Recognition of an RNA-binding protein by a minibinder

A tyrosine on an exposed strand marked this site on the target, an RNA-binding protein, offering a binder both its backbone for hydrogen bonding and its ring for packing. All structures and binding outcomes described here were computed, and none came from an assay.

Target sequence: MLVKDETKYCWVEDEVAGEPQDSIKEAIEDYLEYNKDSFGACDSDRGYLGENDIVSVRIGHPYHYVPEVDGERVIWNVCDYDLDDEIAEWSDDYMKDVKKEHIDELSEELTKVFQAWEKRHRYENIGYVVLGTKIYRIADYV

Starting binder, 65 residues: GEESVFVIRFSPDRGIVAAALDPDSDADATLEYLEERAPGDSIKKNAAFVLRIIEEALEIIREEQ

Predicted structure:
């Protein structure tokens, strides 16, 4: 699932997002550094130069992928995958009456194992989505 | 409208692909856009996973309306 990181801020412009920063001010500073060769230009066709050199920038929060394991799907996989034809027939009642609370426990335990395993081997997803964006006036933070 | 950016980073050395998202974006069209710009088959090999993440992002965007 996607999980919001409320402690970080990313600027966005068109199809570009800045790296996560610790504050709105730092995200604005990163945006200005990204555009440093463009600021101060008179009469740009981009139209961003204005009074007090004020421009606005859109800033949001990064959301990261956090994996979850569905214990019910794992049970189904075990029951379907690991049994041969004859054993499958006499095991029809295997796992039929598993309580929801025990499925939830399995999901939590497997999720912890999976997250630790992918971190240990550096399989973590490093993508992010910048959501919850608002427009900020640069002059308010410089 | 209000815009969000979906960013996929493959590795420090392989680059980044990104697509603009808003509440009216189509998830399948967004996936196709990213596939066209990604290096090689990197997104195509994981299309079902990337699509789910795009759909989840759109749910979040639409809930903020």

That tyrosine was target Y128. The binder's first strand lay alongside it, with V7 and V5 making backbone hydrogen bonds to target Y128 and V130, respectively. The binder's second helix covered a hydrophobic patch formed by target M1, L2, Y63, Y65, V129 and L131. Each trial began from the best design so far.

Trial 1. The swaps S4Y, F10E and I60W ranked far worse than the start. I60, on the second helix, had rested against target L2, Y63 and L131, and S4 against target L131. Larger rings may have crowded this patch, but no reliable complex was predicted, leaving the cause uncertain.

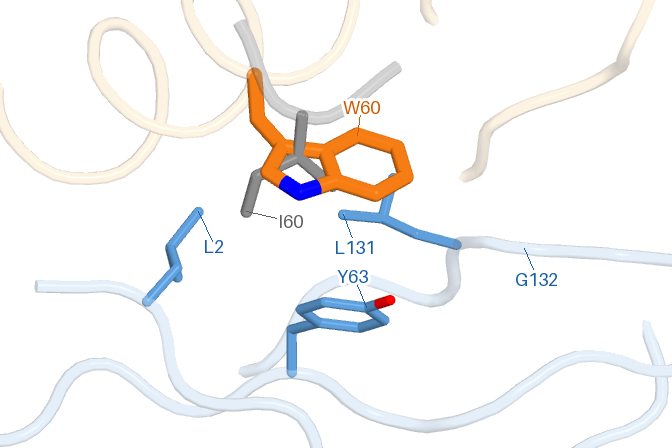
I60W beside target L2, Y63 and L131, with the old side chain gray, the new one orange and target residues blue. In every panel, a dashed line is a polar contact in that particular model; some don't hold up in repeat predictions, and the text doesn't count them.

Trial 2. With E3Y, S4G and R9K, predicted affinity rose, and all three were carried forward. In the binder's opening loop, Y3 kept the backbone hydrogen bond to target T133, added one to the backbone of target D14, and lay against target V12 and R58. G4 gave up serine's hydrogen bond to target V130, while K9 preserved the salt bridge to target E19. Tyrosine's combination of a broad ring and a polar tip plausibly helped, though its share was not isolated.

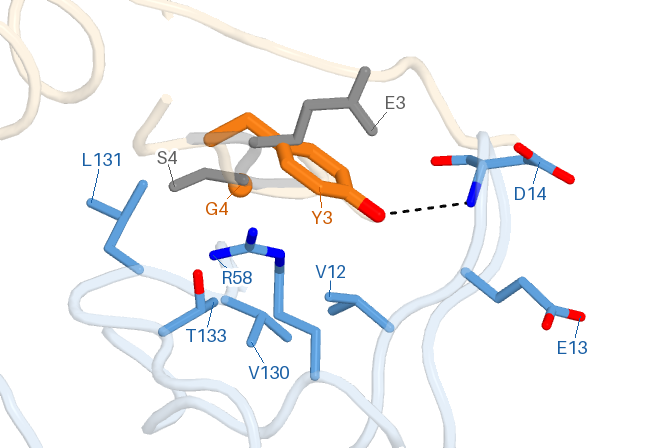
E3Y and S4G with target V12, D14, R58, V130 and T133.

Trial 3. Combining V5M, Y33N and F49W gave a poorer predicted binder. M5 kept the strand pairing, N33 on the first helix still hydrogen-bonded to target E15, and W49 reached target N125. However, binder Y3 lost its packing with target R58, as did binder A20 with target E15, suggesting that the new side chains disturbed the fit elsewhere.

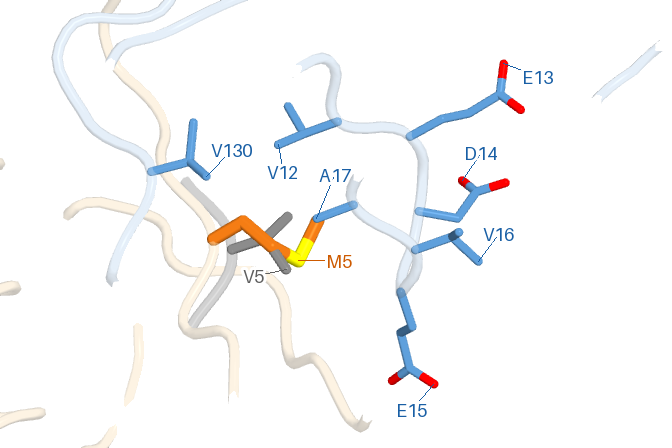
V5M among target V12, E15, V16, A17 and V130.

Trial 4. The single swap A18S ranked better and joined the best design so far. Alanine, on the second strand, had only grazed target E15; serine formed a hydrogen bond to that residue's backbone, and binder V5 also settled against it. A small hydroxyl probably suited this spot because it could secure the target's loop while adding little bulk.

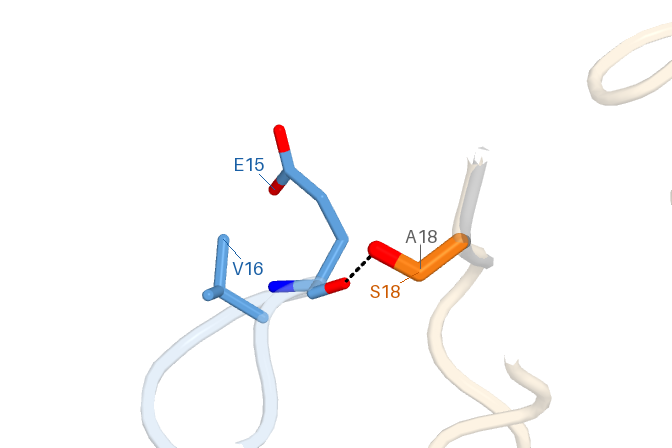
A18S beside target E15 and V16.

Trial 5. Together, D24E, T30A and I53V were predicted to be neutral and were not kept. Binder positions 24 and 30 had no lasting contact with the target before or after. On the second helix, V53 met target L2 and Y65 as isoleucine had, so a slightly smaller hydrophobic group appeared sufficient.

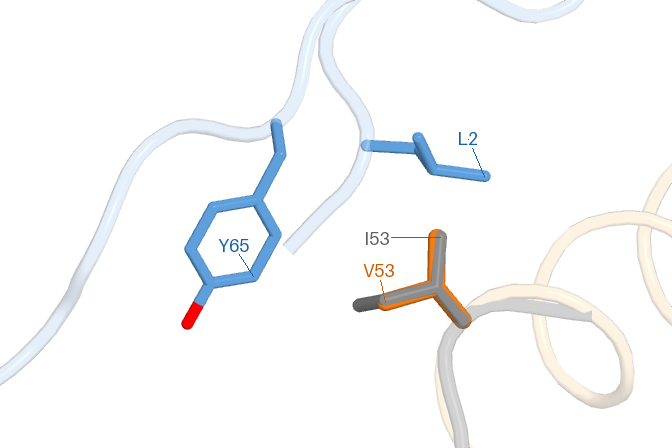
I53V with target L2 and Y65.

Trial 6. After Y33R, F49L and A57W, predicted affinity fell steeply. On the second helix, A57 had fitted its methyl group against target V129, and F49 had leaned on target Y65. Tryptophan may have been too large for alanine's space, but without a dependable model of the complex, none of the swaps could be singled out.

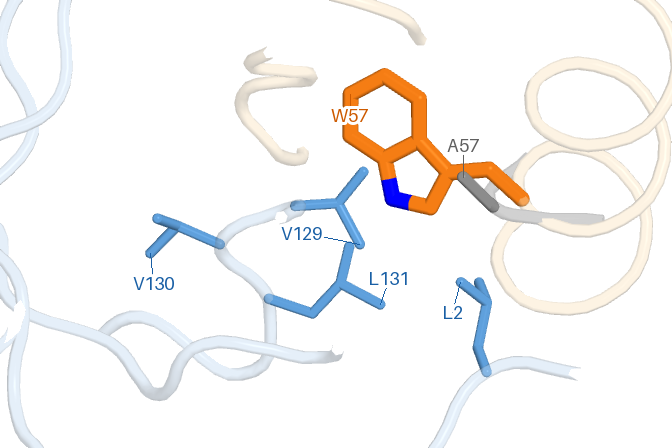
A57W near target L2, V129 and L131.

Trial 7. K9P, A19R and E64P left the ranking about level and were set aside. P9 retained contact with target I126 but lost the salt bridge to target E19, while R19, on the binder's second strand, gained one to target E15. One charge pair may have compensated for the other. Binder position 64 had little contact to lose.

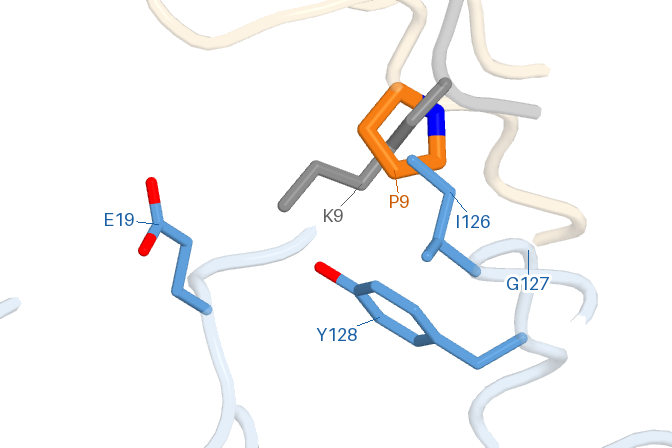
K9P with target E19, I126 and Y128.

Trial 8. R52W alone was predicted to be deleterious. Arginine on the second helix had scarcely reached target Y65, whereas tryptophan packed against it, so the contacts did not explain the decline. Losing a positive charge near an acidic target was one possible cost.

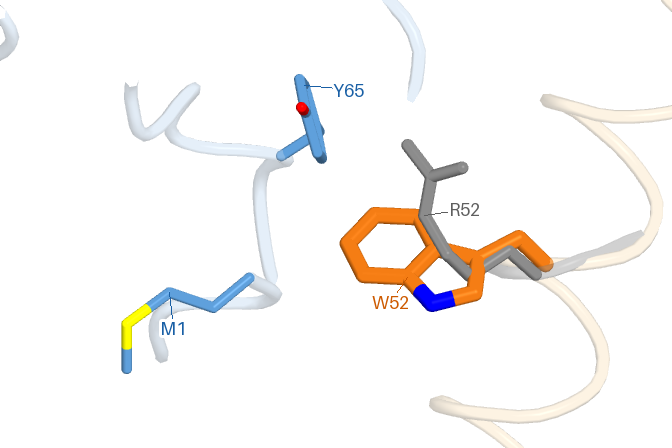
R52W near target M1 and Y65.

Trial 9. The design carrying V5I, F6S and A19V ranked far worse. On the first strand, S6 lost phenylalanine's packing against target V129. The binder shifted, and its backbone hydrogen bonds to target V130 and Y128 both disappeared, while V19 stayed peripheral. The two first-strand swaps probably upset the pairing, although their effects could not be separated.

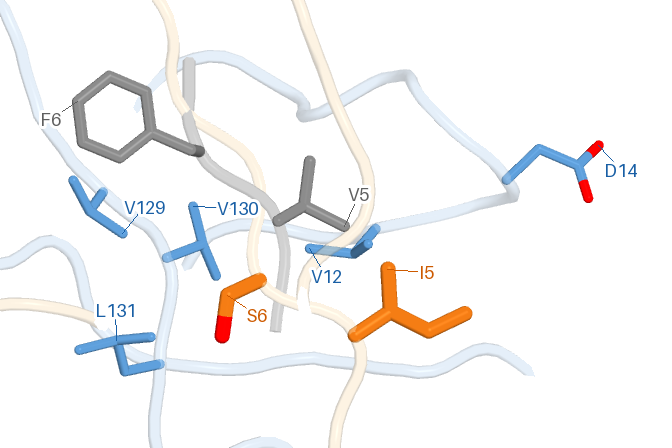
V5I and F6S near target V12, V129 and V130, with the old binder overlaid on the new pose.

Trial 10. Y3P, Y33R and E64D left predicted affinity essentially unchanged and were not adopted. P3 lost the hydrogen bond to target D14 but still engaged target R58 and T133, and D64 remained marginal. Binder R33 and R37 both formed salt bridges with target E15, which may have offset the loss of tyrosine.

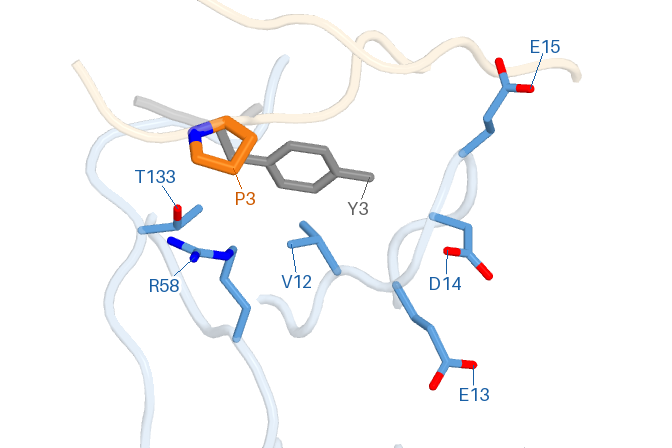
Y3P with target D14, R58 and T133.

Trial 11. Introducing G4L, K9F and F49W produced a much poorer predicted binder. Each added packing: L4 against target V130 and L131, F9 against target G127 and Y128, and W49 against target N125. Yet the salt bridge to target E19 vanished, and binder I53 and A57 lost their hold on target L2 and V129. The extra bulk may have lifted the helix from its patch.

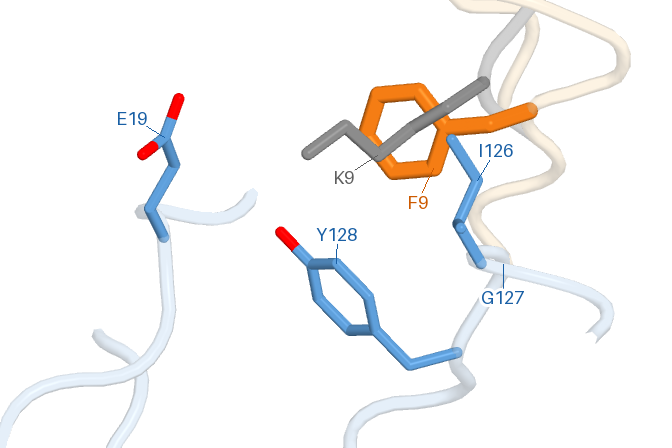
K9F beside target E19, I126, G127 and Y128.

Trial 12. F6R, V7L and E64A were predicted to be strongly deleterious. R6 still lay against target V129, but L7 lost the backbone hydrogen bond to target Y128, and binder V5 parted from target E15, V16 and A17. Since binder E64 had hardly engaged the target, a poorly seated first strand seemed the likelier cause.

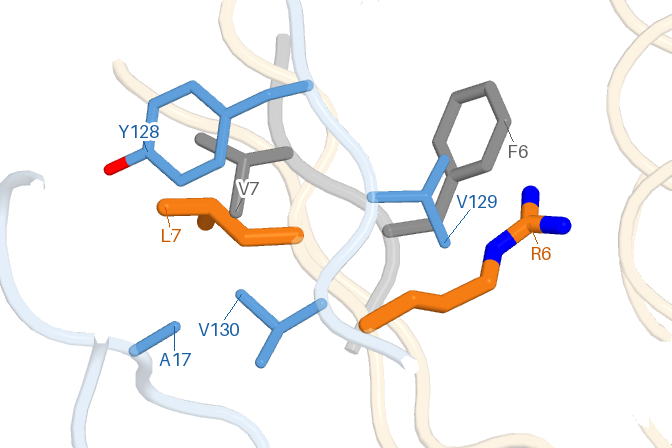
V7L and F6R with target A17, Y128 and V129.

Trial 13. F6L ranked about the same, and phenylalanine was retained. Leucine took over the contact with target V129, suggesting that a hydrophobic side chain could serve at this strand position without being aromatic.

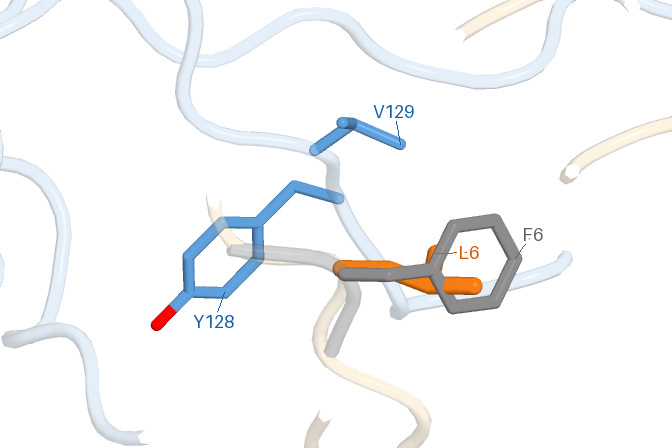
F6L beside target Y128 and V129.

Trial 14. With G1S, Y3Q and G4I, predicted affinity fell sharply. None of the new residues held a stable contact, so the opening loop's links to target D14, R58 and T133 were gone. Binder A57 also left target V129, as in trial 11. Both trials enlarged G4, hinting that bulk there was hard to accommodate, though neither changed it alone.

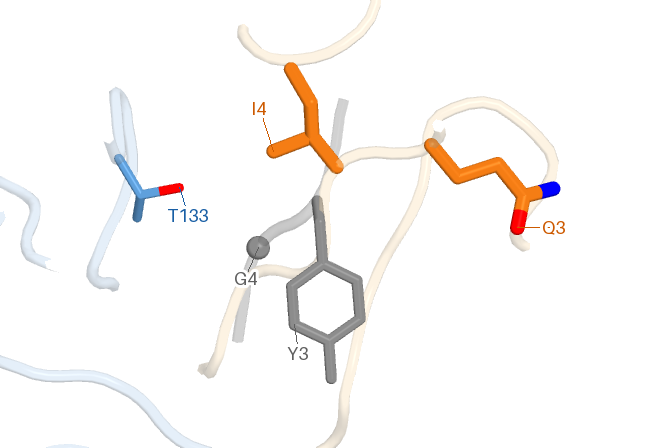
Y3Q and G4I with target T133, the old binder superimposed on the new pose.

Trial 15. The combination of Y3T, K9Y and R52W ranked far worse. T3 lost the opening loop's hydrogen bonds, and Y9 touched target I126 but could not replace lysine's salt bridge to target E19. W52 again met target Y65. That swap had been unfavorable alone, and the lost polar contacts probably added to its cost.

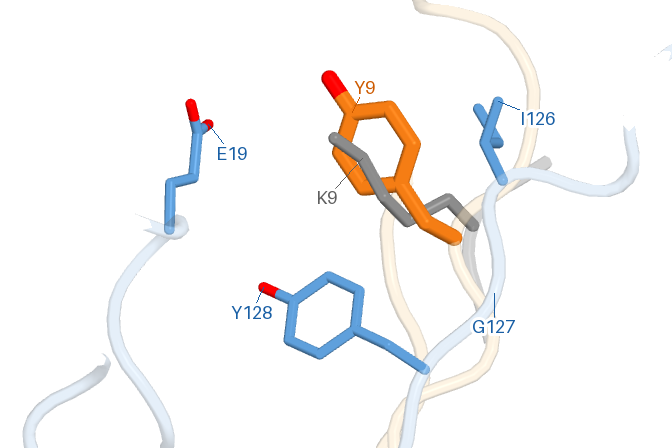
K9Y with target E19, I126 and Y128.

Trial 16. Y3S, A20K and E56F made a far poorer predicted binder. S3 kept none of tyrosine's contacts, while K20 rested against target E15 as alanine had. On the second helix, F56 covered target M1, L2 and Y65 but lacked glutamate's hydrogen bond to the backbone of target L2. Loosening two separate attachment points may explain the size of the drop.

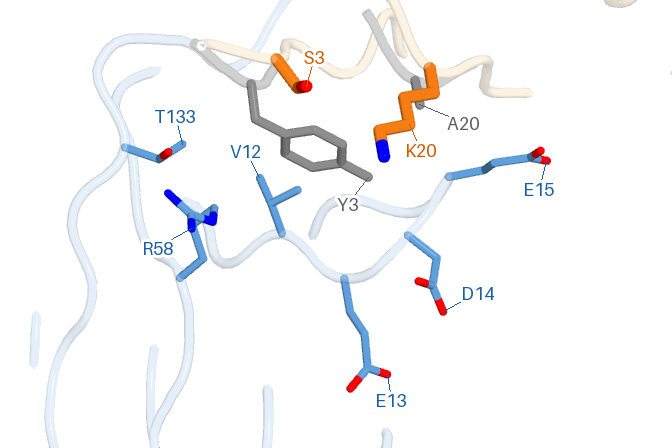
Y3S and A20K near target D14, E15, R58 and T133.

Trial 17. With E56K alone, predicted affinity fell. Lysine still touched target L2 but lost both the hydrogen bond to its backbone and the packing against target M1. Glutamate can accept a hydrogen bond from a backbone amide, which lysine's charged amine cannot, and this probably underlay the preference.

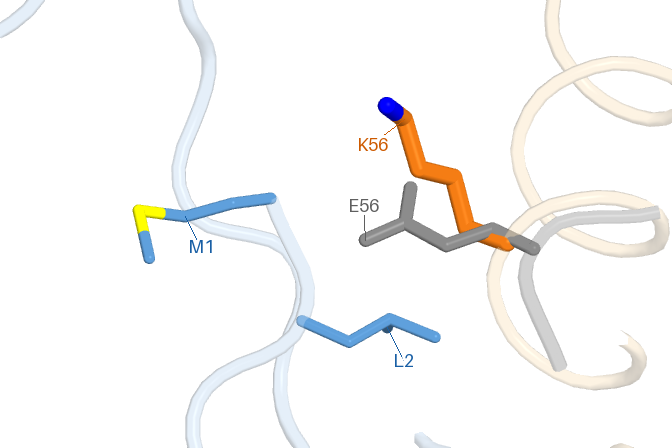
E56K beside target M1 and L2.

Trial 18. The swaps Y3L, Y33L and E56D ranked worse. L3 kept only the backbone hydrogen bond to target T133, and L33 remained at the fringe. D56 preserved the negative charge but lost target M1 and the hydrogen bond to target L2, suggesting that reach mattered too. A new salt bridge from binder R37 to target E15 apparently did not compensate.

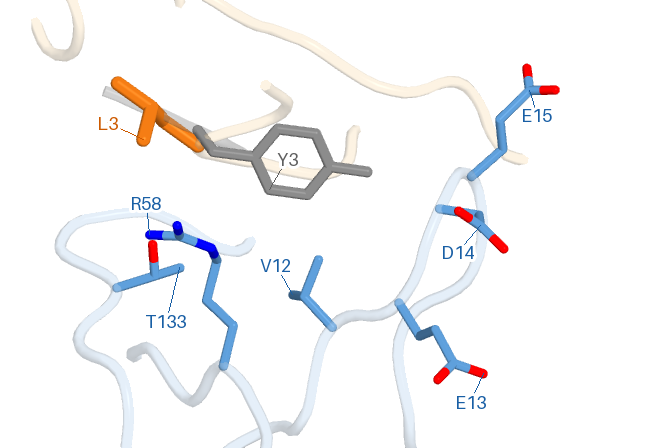
Y3L with target D14, R58 and T133.

The best design overall came from trial 4. It carried E3Y, S4G, R9K and A18S, ranked far better than the start, and had a confidently predicted interface.

Final binder: GEYGVFVIKFSPDRGIVSAALDPDSDADATLEYLEERAPGDSIKKNAAFVLRIIEEALEIIREEQ

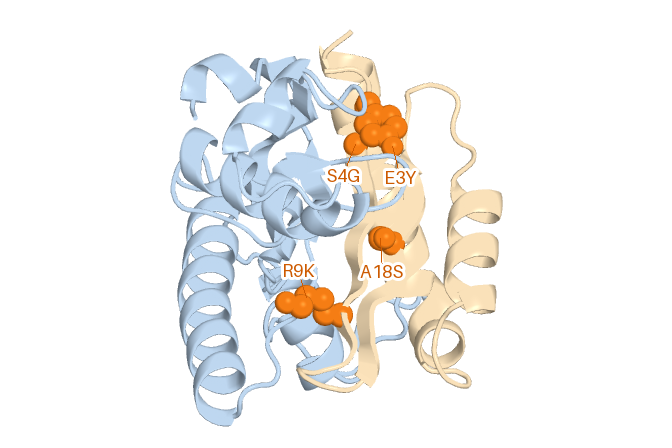
The final complex, with the target pale blue, the binder pale orange and side chains that differ from the start as orange spheres.

The predictions favored a binder strand paired with target Y128 and V130, with valines at positions 5 and 7 and phenylalanine or leucine at 6. Around it, they favored tyrosine at 3, serine at 18 for the backbone of target E15, and a positive side chain at 9 for target E19. Proline at 3 or 9 was tolerated in designs that also gained salt bridges to target E15. On the binder's second helix, F49, I53, A57, I60 and I61 covered the hydrophobic patch, with valine acceptable at 53, while glutamate at 56 reached the backbone of target L2.

The changes to avoid, by these predictions, were lysine at 56, tryptophan at 52 and anything that broke the strand pairing. Larger side chains at 4, 49, 57 and 60 also accompanied poorer rankings, though only in combination with other swaps. Added hydrophobic bulk generally fared worse than a close fit supported by well-placed hydrogen bonds.